Biochemist: How does a binder grip a surface where a few greasy side chains lie among charged and polar ones? That is the problem posed by this GRAM domain-containing protein from the Asgard group, possibly a single domain of it.

The target sequence: MVKKVFQKRISEIRDKFKGKNIIISLNSANFFGQDSYKSRQIRGNGVLVLTQEELYFEMWHPKKVLKIPTTTILKVEITKSFLRKSVFRKLLKVMFQNENGEEEAAAWWVSSLDKWIEELEKVKQ

The starting nanobody: EVQLVESGGGLVQAGGSLRLSCAASGFTFSDYSSTWYRQAPGKEREWVAAIKKDGFTMYADSVKGRFTISRDNSKNTVYLQMNSLKPEDTAVYYCNVLGRNPSGKRKAYWGQGTQVTVSS

Predicted structure:
């Protein structure tokens, strides 16, 4: 995959939030998966965006979207393990109620982890 | 014991209005965000509208401008005003409340659902 293709994907994703009040974002959040994918886990980099309304994640490639309304967030925490695997770095873990109303978790490695926790705690209220 | 009871469903002609209520008992309402979900026959449950404990409201695109969520803390009740109803709004509507158990962990509580049927 050529570098120019990823820059185009990042721009496409960011354009979805043009004119919106972005609280915090990261163009290269590393996605560690989510519970509902079970054996079909896809890891990869993507754009992570927080607004008052949602935590939004879209992978550069393949195109996968995770939208978490802030009203559905149950808990935000730091973890060194996810999906029964130990990880040698701190991850952002978000527990939420998915579109079907079932409890689910997703995790990312992000820069500025403490800032992500702080802002997520504010909007979770 | 935590209980949520939905009411206000029924049969209505397209273009009509209904107001759903979700009365809560057994917990401190001021700590809750409340969400309406709906499920049509043969389809997965879908998120419709939510109100945060601070009063901030959110809506699915399919209902924006037609539905209004509100809350009366003195009555421990959340409302969903549904205007300009369409046949595709036909579903069982479920009240969901995210509350805090004694250990401080947030938990989801569900009502039994109320049927809304919109005839053409």
């Amino acid at each position: 995959m050529v570098k120019k293709v990823f820059q185009k994907r990042i721009s496409e994703i960011r354009d979805k939030f043009k004119g919106k009040n972005i609280i915090i974002s990261l163009n290269s959040a590393n996605f560690f998966g989510q519970d509902s994918y079970k054996s079909r886990q896809i890891r990869g980099n993507g754009v992570l965006v927080l607004t008052q309304e949602e935590l939004y994640f879209e992978m550069w490639h393949p195109k996968k979207v995770l939208k978490i309304p802030t009203t559905t967030i149950l808990k935000v925490e730091i973890t060194k393990s996810f999906l029964r695997k130990s990880v040698f770095r701190k991850l952002l873990k978000v527990m939420f109620q998915n579109e079907n109303g079932e409890e689910e978790a997703a995790a990312w490695w992000v820069s500025s982890l403490d800032k992500w926790i702080e802002e997520l705690e504010k909007v979770k209220q | 014991e935590v209980q949520l009871v939905e009411s206000g469903g029924g049969l209505v002609q397209a273009g009509g209005s209904l107001r759903l209520s979700c009365a809560a008992s057994g917990f401190t309402f001021s700590d809750y965000s409340s969400t309406w979900y709906r499920q049509a026959p043969g389809k997965e449950r879908e998120w419709v509208a939510a109100i945060k404990k601070d009063g901030f409201t959110m809506y699915a695109d399919s209902v924006k401008g037609r539905f209004t969520i509100s809350r009366d803390n003195s009555k421990n009740t959340v409302y969903l005003q549904m205007n300009s109803l369409k046949p595709e709004d036909t579903a069982v509507y479920y009240c969901n409340v995210l509350g805090r158990n004694p250990s401080g962990k947030r938990k989801a509580y569900w009502g039994q659902g109320t049927q809304v049927t919109v005839s053409s």

Structural biologist: Every structure and outcome here is computed, with binding judged from a predicted interface rather than measured. Numbering is sequential along each chain, with no antibody scheme. At the start, the nanobody's CDR2 lies against target Gln52, Glu53 and Thr71, CDR3 covers target Leu74, and the framework meets target Pro69, Asn100 and Gly101.

Biochemist: The first step is S103D, at a CDR3 serine with no steady hold on the target. What happens?

Structural biologist: It is more likely to bind, by the model, and becomes the working design. Asp103 only grazes target Lys75, but binder Lys105 now rests against target Lys75 and Met95 and forms a salt bridge with target Glu103. The benefit is probably indirect, through how the loop sits.

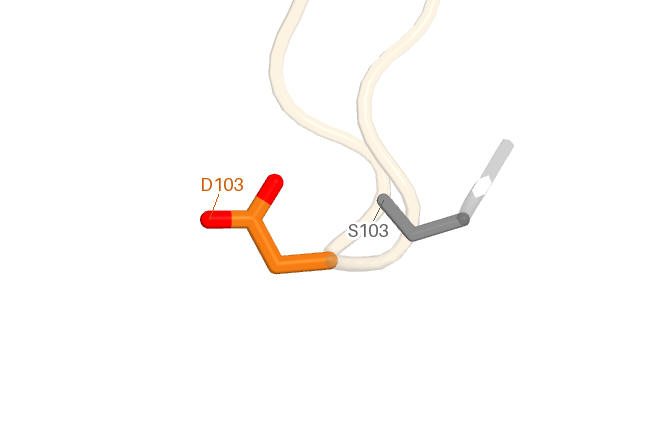
S103D, with the old binder laid onto the new pose and no target residue near enough to draw; close-ups show old side chains gray, new ones orange and target residues blue. Each close-up shows one of several predicted models, with close polar atoms joined by dashes; some don't hold up in repeat predictions, and the text doesn't count them.

Biochemist: And Y32N+L98S+R106Q? Binder Tyr32 brushes target Gln125, and Leu98 lies on target Thr72 and Leu74. Binder Arg106 pairs backbones with Leu74 and leans on it and on target Lys124, a like charge.

Structural biologist: That scores far below the working design, with no reliable pose. Losing bulk around target Leu74 is a plausible cause, but the three substitutions can't be separated.

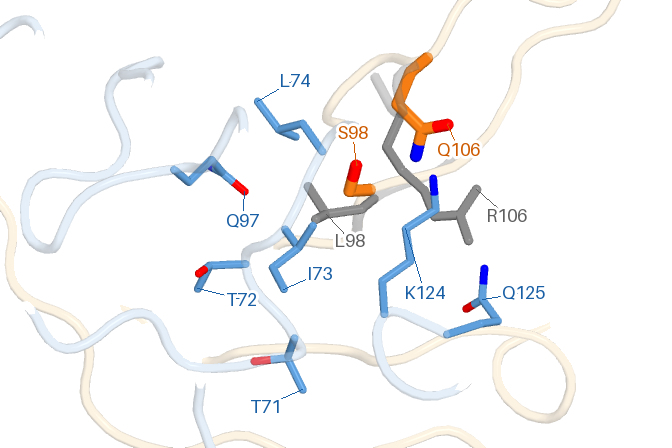
R106Q and L98S, laid onto the earlier design's pose, near target Thr72, Leu74 and Lys124.

Biochemist: What about Y32K alone, replacing that light touch on target Gln125?

Structural biologist: The prediction hardly moves, and the tyrosine stays. Lys32 finds no lasting partner, which suggests the ring contributes little.

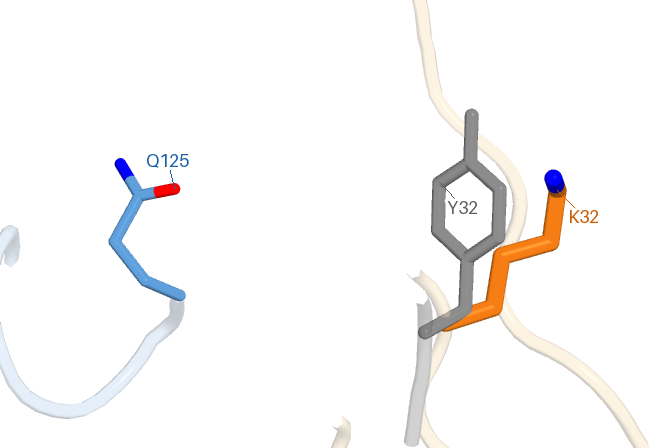
Y32K beside target Gln125.

Biochemist: Next door in CDR1, Ser33 sits against target Thr71. How does S33Q fare?

Structural biologist: By the model it is less likely to bind, and no trustworthy pose emerges. Glutamine may be too long for the space beside that threonine.

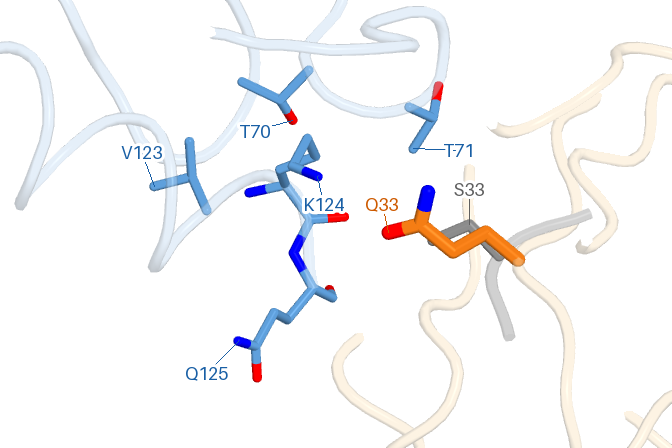
S33Q with target Thr70, Thr71, Val123, Lys124 and Gln125.

Biochemist: Take D31E+Y32R+A50G+K105N. Binder Asp31 and Tyr32 skim target Gln125, Ala50 rests on target Thr71, and Lys105 holds target Lys75, Met95 and Glu103.

Structural biologist: The set scores below the working design. Glu31, Arg32 and Asn105 make no stable contacts, and Gly50 scarcely reaches Thr71. The lost salt bridge and thinner packing are likely causes, though neither is isolated.

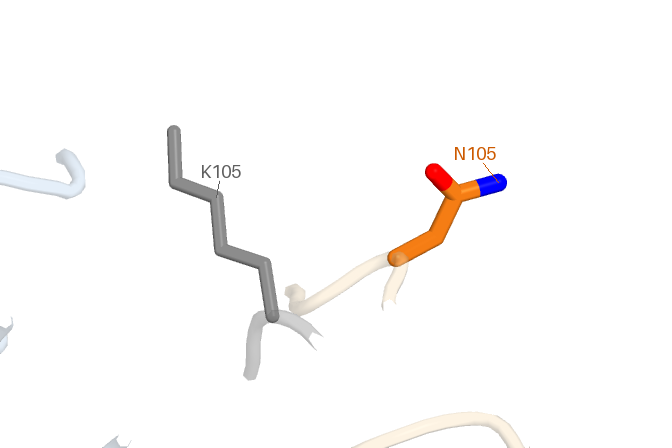
K105N, with the old binder laid onto the new pose and no target residue within drawing range.

Biochemist: And D31G, removing the side chain that skims target Gln125?

Structural biologist: It comes out about level and isn't adopted. Gly31 has no steady contact, so this edge of CDR1 seems to matter little.

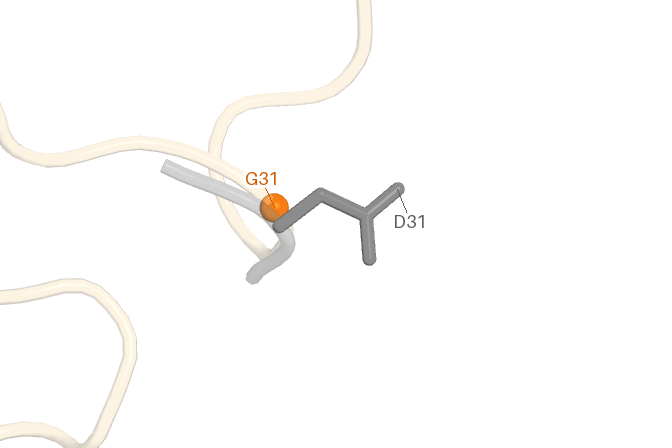
D31G, with no target residue close enough to show.

Biochemist: In CDR3, Ala108 just reaches target Gln97. What does A108P do?

Structural biologist: The model rates it more likely to bind, so proline joins Asp103 in the working design. Its touch on Gln97 is just as faint, so contacts don't explain the gain. Proline restricts the backbone and might steady the loop.

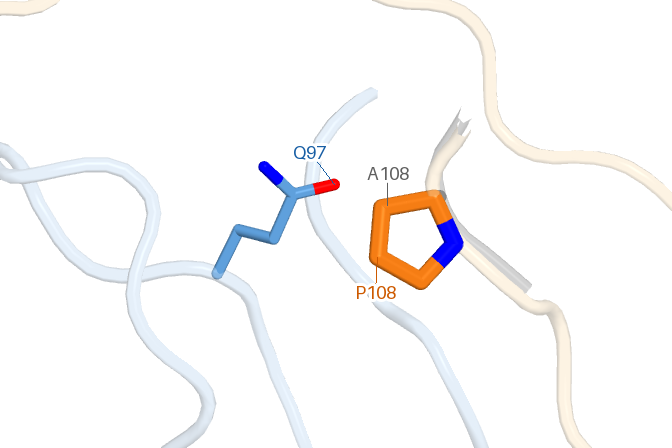
A108P beside target Gln97.

Biochemist: Now L98F+R100L+R106K. Binder Leu98 covers target Thr72, Leu74 and Gln97, and Arg100 grazes target Gln125. Binder Arg106 lies on target Leu74 and Lys124, hydrogen bonding to both backbones and to Gln125.

Structural biologist: This one is far less likely to bind, by the model, and has no dependable pose. A phenyl ring could crowd the patch around Leu74, but the other substitutions may share the blame.

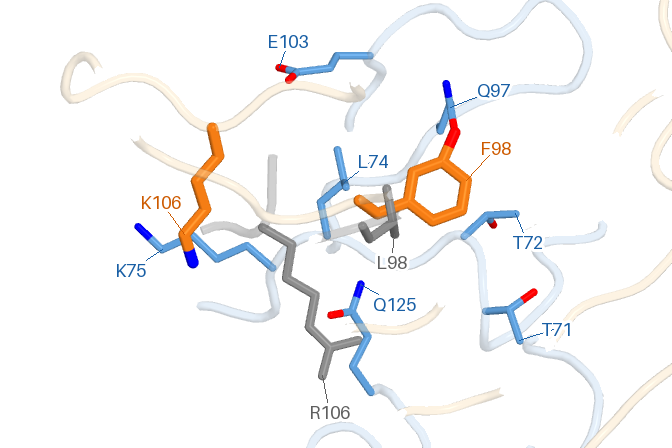
L98F and R106K among target Thr72, Leu74, Gln97 and Gln125.

Biochemist: Binder Lys105 still has its salt bridge to target Glu103 and lies along target Lys75 and Met95. What about K105Y?

Structural biologist: It scores about the same, and lysine remains. Tyr105 keeps both packing partners, adds target Leu74 and hydrogen bonds to Glu103. Binder Gly104 and Arg106 gain hydrogen bonds, while binder Tyr37 loses one to target Gln97. It looks like an even trade, so a positive charge seems optional here.

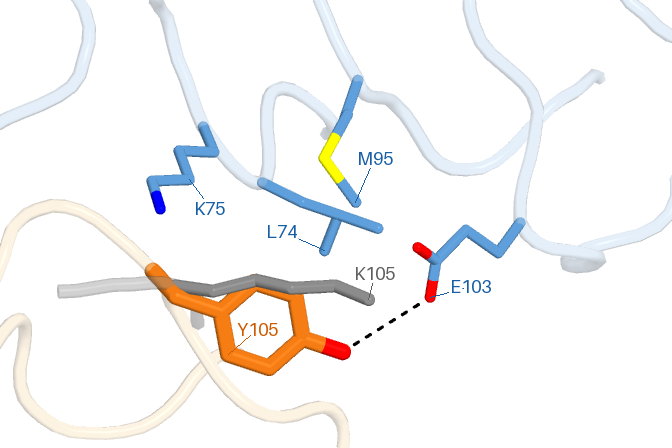
K105Y with target Leu74, Lys75, Met95 and Glu103.

Biochemist: And L98P, at the leucine covering target Thr72, Leu74 and Gln97?

Structural biologist: It falls below the working design. Pro98 only brushes target Thr71, Leu74 and Gln97. Binder Lys53 gains contact with target Gln125, but Lys105 loses its salt bridge and its packing on target Lys75, and Arg106 loses its backbone bond to Leu74. With these neighbours, proline apparently unsettles CDR3.

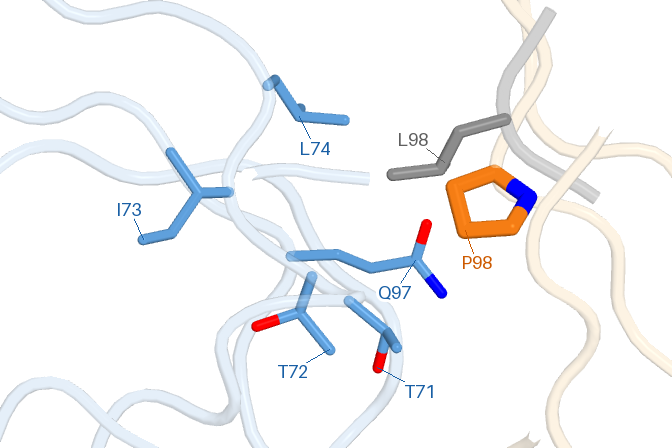
L98P facing target Thr71, Thr72, Leu74 and Gln97.

Biochemist: Here binder Ser33 touches target Thr71 and hydrogen bonds to the backbone of target Gln125. What comes of S33T?

Structural biologist: Binding is less likely, by the model. Thr33 still meets Thr71 but lacks the bond to Gln125. Binder Pro108 settles onto target Gln97, while binder Tyr37 and Lys52 lose hydrogen bonds to target Gln97 and Gln52, respectively. As with glutamine, I infer that space is tight, even for one methyl group.

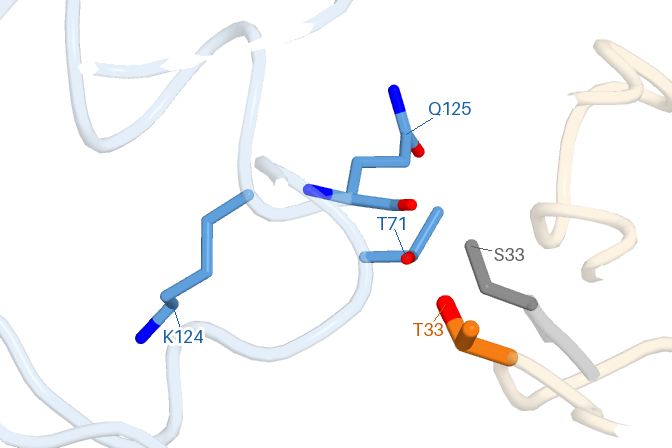
S33T with target Thr71, Lys124 and Gln125.

Biochemist: Then S34T+F56L+K107R. Binder Phe56, in CDR2, lies on target Glu53, while Ser34 and Lys107 have no steady partners.

Structural biologist: Together they score above the working design, and all three are carried forward. Leu56 meets both target Gln52 and Glu53, whereas Thr34 and Arg107 stay unengaged. Binder Tyr37 gives up its bond to target Gln97 and packs against target Asn100, and binder Lys53 reaches target Gln125. Leucine may fit those polar side chains' carbon stems better, but the credit belongs to the group.

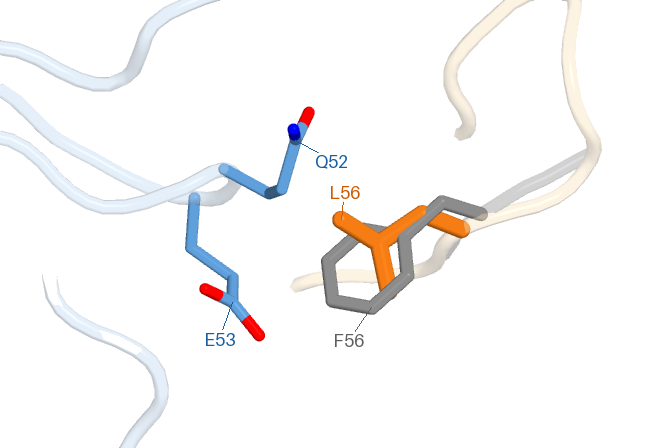
F56L beside target Gln52 and Glu53.

Biochemist: What about L98P+G99L+R100E+K105Y? Binder Leu98 now lies on target Thr72 and Leu74, Gly99 and Arg100 hold nothing steadily, and Lys105 retains target Lys75, Met95 and Glu103.

Structural biologist: The combination is more likely to bind, by the model, and becomes the working design. Binder Glu100 forms a salt bridge with target Lys124. Pro98 packs against target Leu74, Leu99 has no stable contact, and Tyr105 spreads over target Leu74, Lys75, Met95 and Glu103, hydrogen bonding to the glutamate. Binder Trp47, Lys52 and Asn96 gain contacts with target Glu99, Thr70 and Gln97, respectively.

Singly, on an earlier design, the proline hurt and the tyrosine was neutral. The new charge pair is an attractive explanation, but the changed neighbours may also help the loop accommodate proline.

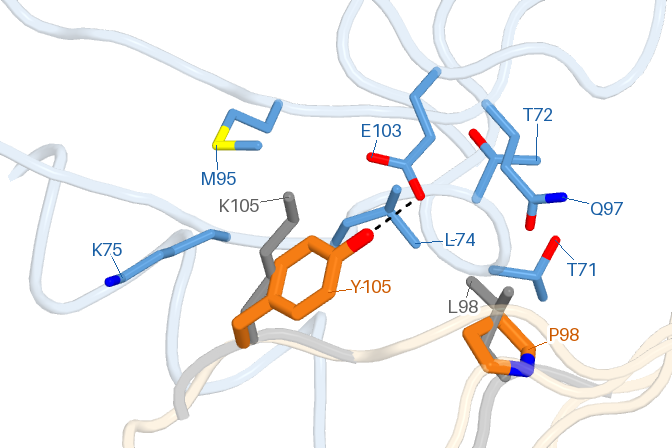
K105Y and L98P with target Thr72, Leu74, Lys75, Met95 and Glu103.

Biochemist: Consider S33Y+L56I+P108W. Binder Ser33 is against target Thr71, Leu56 against target Gln52 and Glu53, and Pro108 now against target Leu74 and Gln97.

Structural biologist: It lands far below the working design, without a credible pose. Tyrosine fits the pattern of larger residues faring poorly at 33, though the bulky tryptophan or the differently branched isoleucine could also contribute.

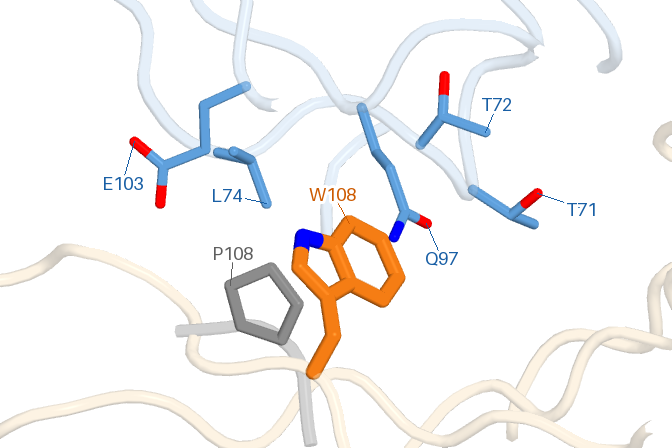
P108W near target Thr71, Thr72, Leu74, Gln97 and Glu103.

Biochemist: And R106K by itself? The arginine lies on target Leu74 and Lys124 and bonds to both backbones, despite the nearby positive charge.

Structural biologist: The score is essentially unchanged, and arginine stays. Lys106 keeps that packing and both bonds, and the close approach of like charges goes, though binder Trp47 loses target Glu99. Either long side chain seems to serve, which points toward L98F or R100L in the earlier triple substitution.

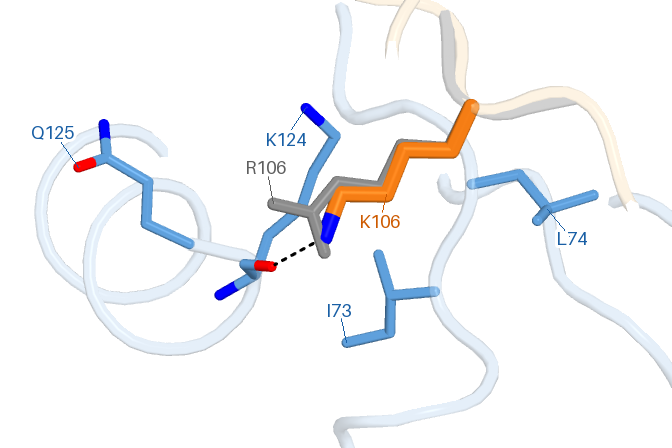
R106K with target Ile73, Leu74, Lys124 and Gln125.

Biochemist: Which design is best overall?

Structural biologist: The one carrying S34T+F56L+L98P+G99L+R100E+S103D+K105Y+K107R+A108P. It scores far above the start, with a confidently predicted interface.

Its sequence: EVQLVESGGGLVQAGGSLRLSCAASGFTFSDYSTTWYRQAPGKEREWVAAIKKDGLTMYADSVKGRFTISRDNSKNTVYLQMNSLKPEDTAVYYCNVPLENPDGYRRPYWGQGTQVTVSS

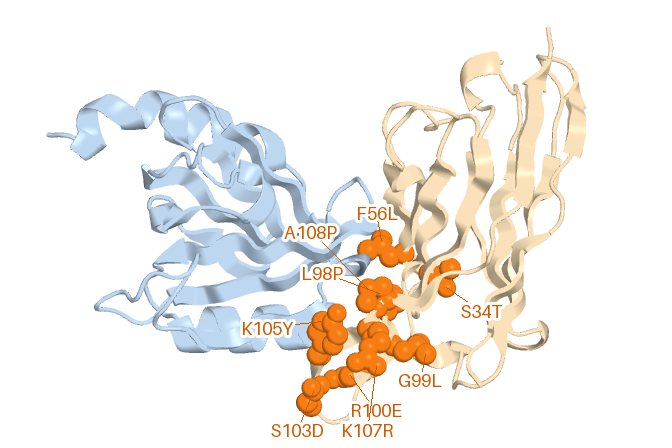
The whole final complex, target pale blue and binder pale orange, with side chains that differ from the start as orange spheres.

Biochemist: So what does this target want from a binder?

Structural biologist: The predictions favor a CDR3 that surrounds target Leu74. That means proline at binder 108, arginine or lysine at 106 with its backbone paired to Leu74, and lysine or tyrosine at 105 to span target Lys75 and Met95 and engage Glu103. Aspartate is favored at binder 103. Glutamate at binder 100, facing target Lys124, and proline at 98 are supported only as part of their combination.

Around target Thr71, the favored design keeps small side chains, binder Ser33 and Ala50, alongside Lys52 with its hydrogen bonds. Binder Leu56 covers target Gln52 and Glu53, while framework residues 37, 44, 45, 47 and 110 hold the target loop from Glu99 to Gly101. Binder positions 31 and 32 appear tolerant.

The predictions argue against enlarging binder Ser33 or introducing proline at 98 alone. Less certainly, since these came in groups, they discourage serine or phenylalanine at 98, asparagine at 105 and tryptophan at 108.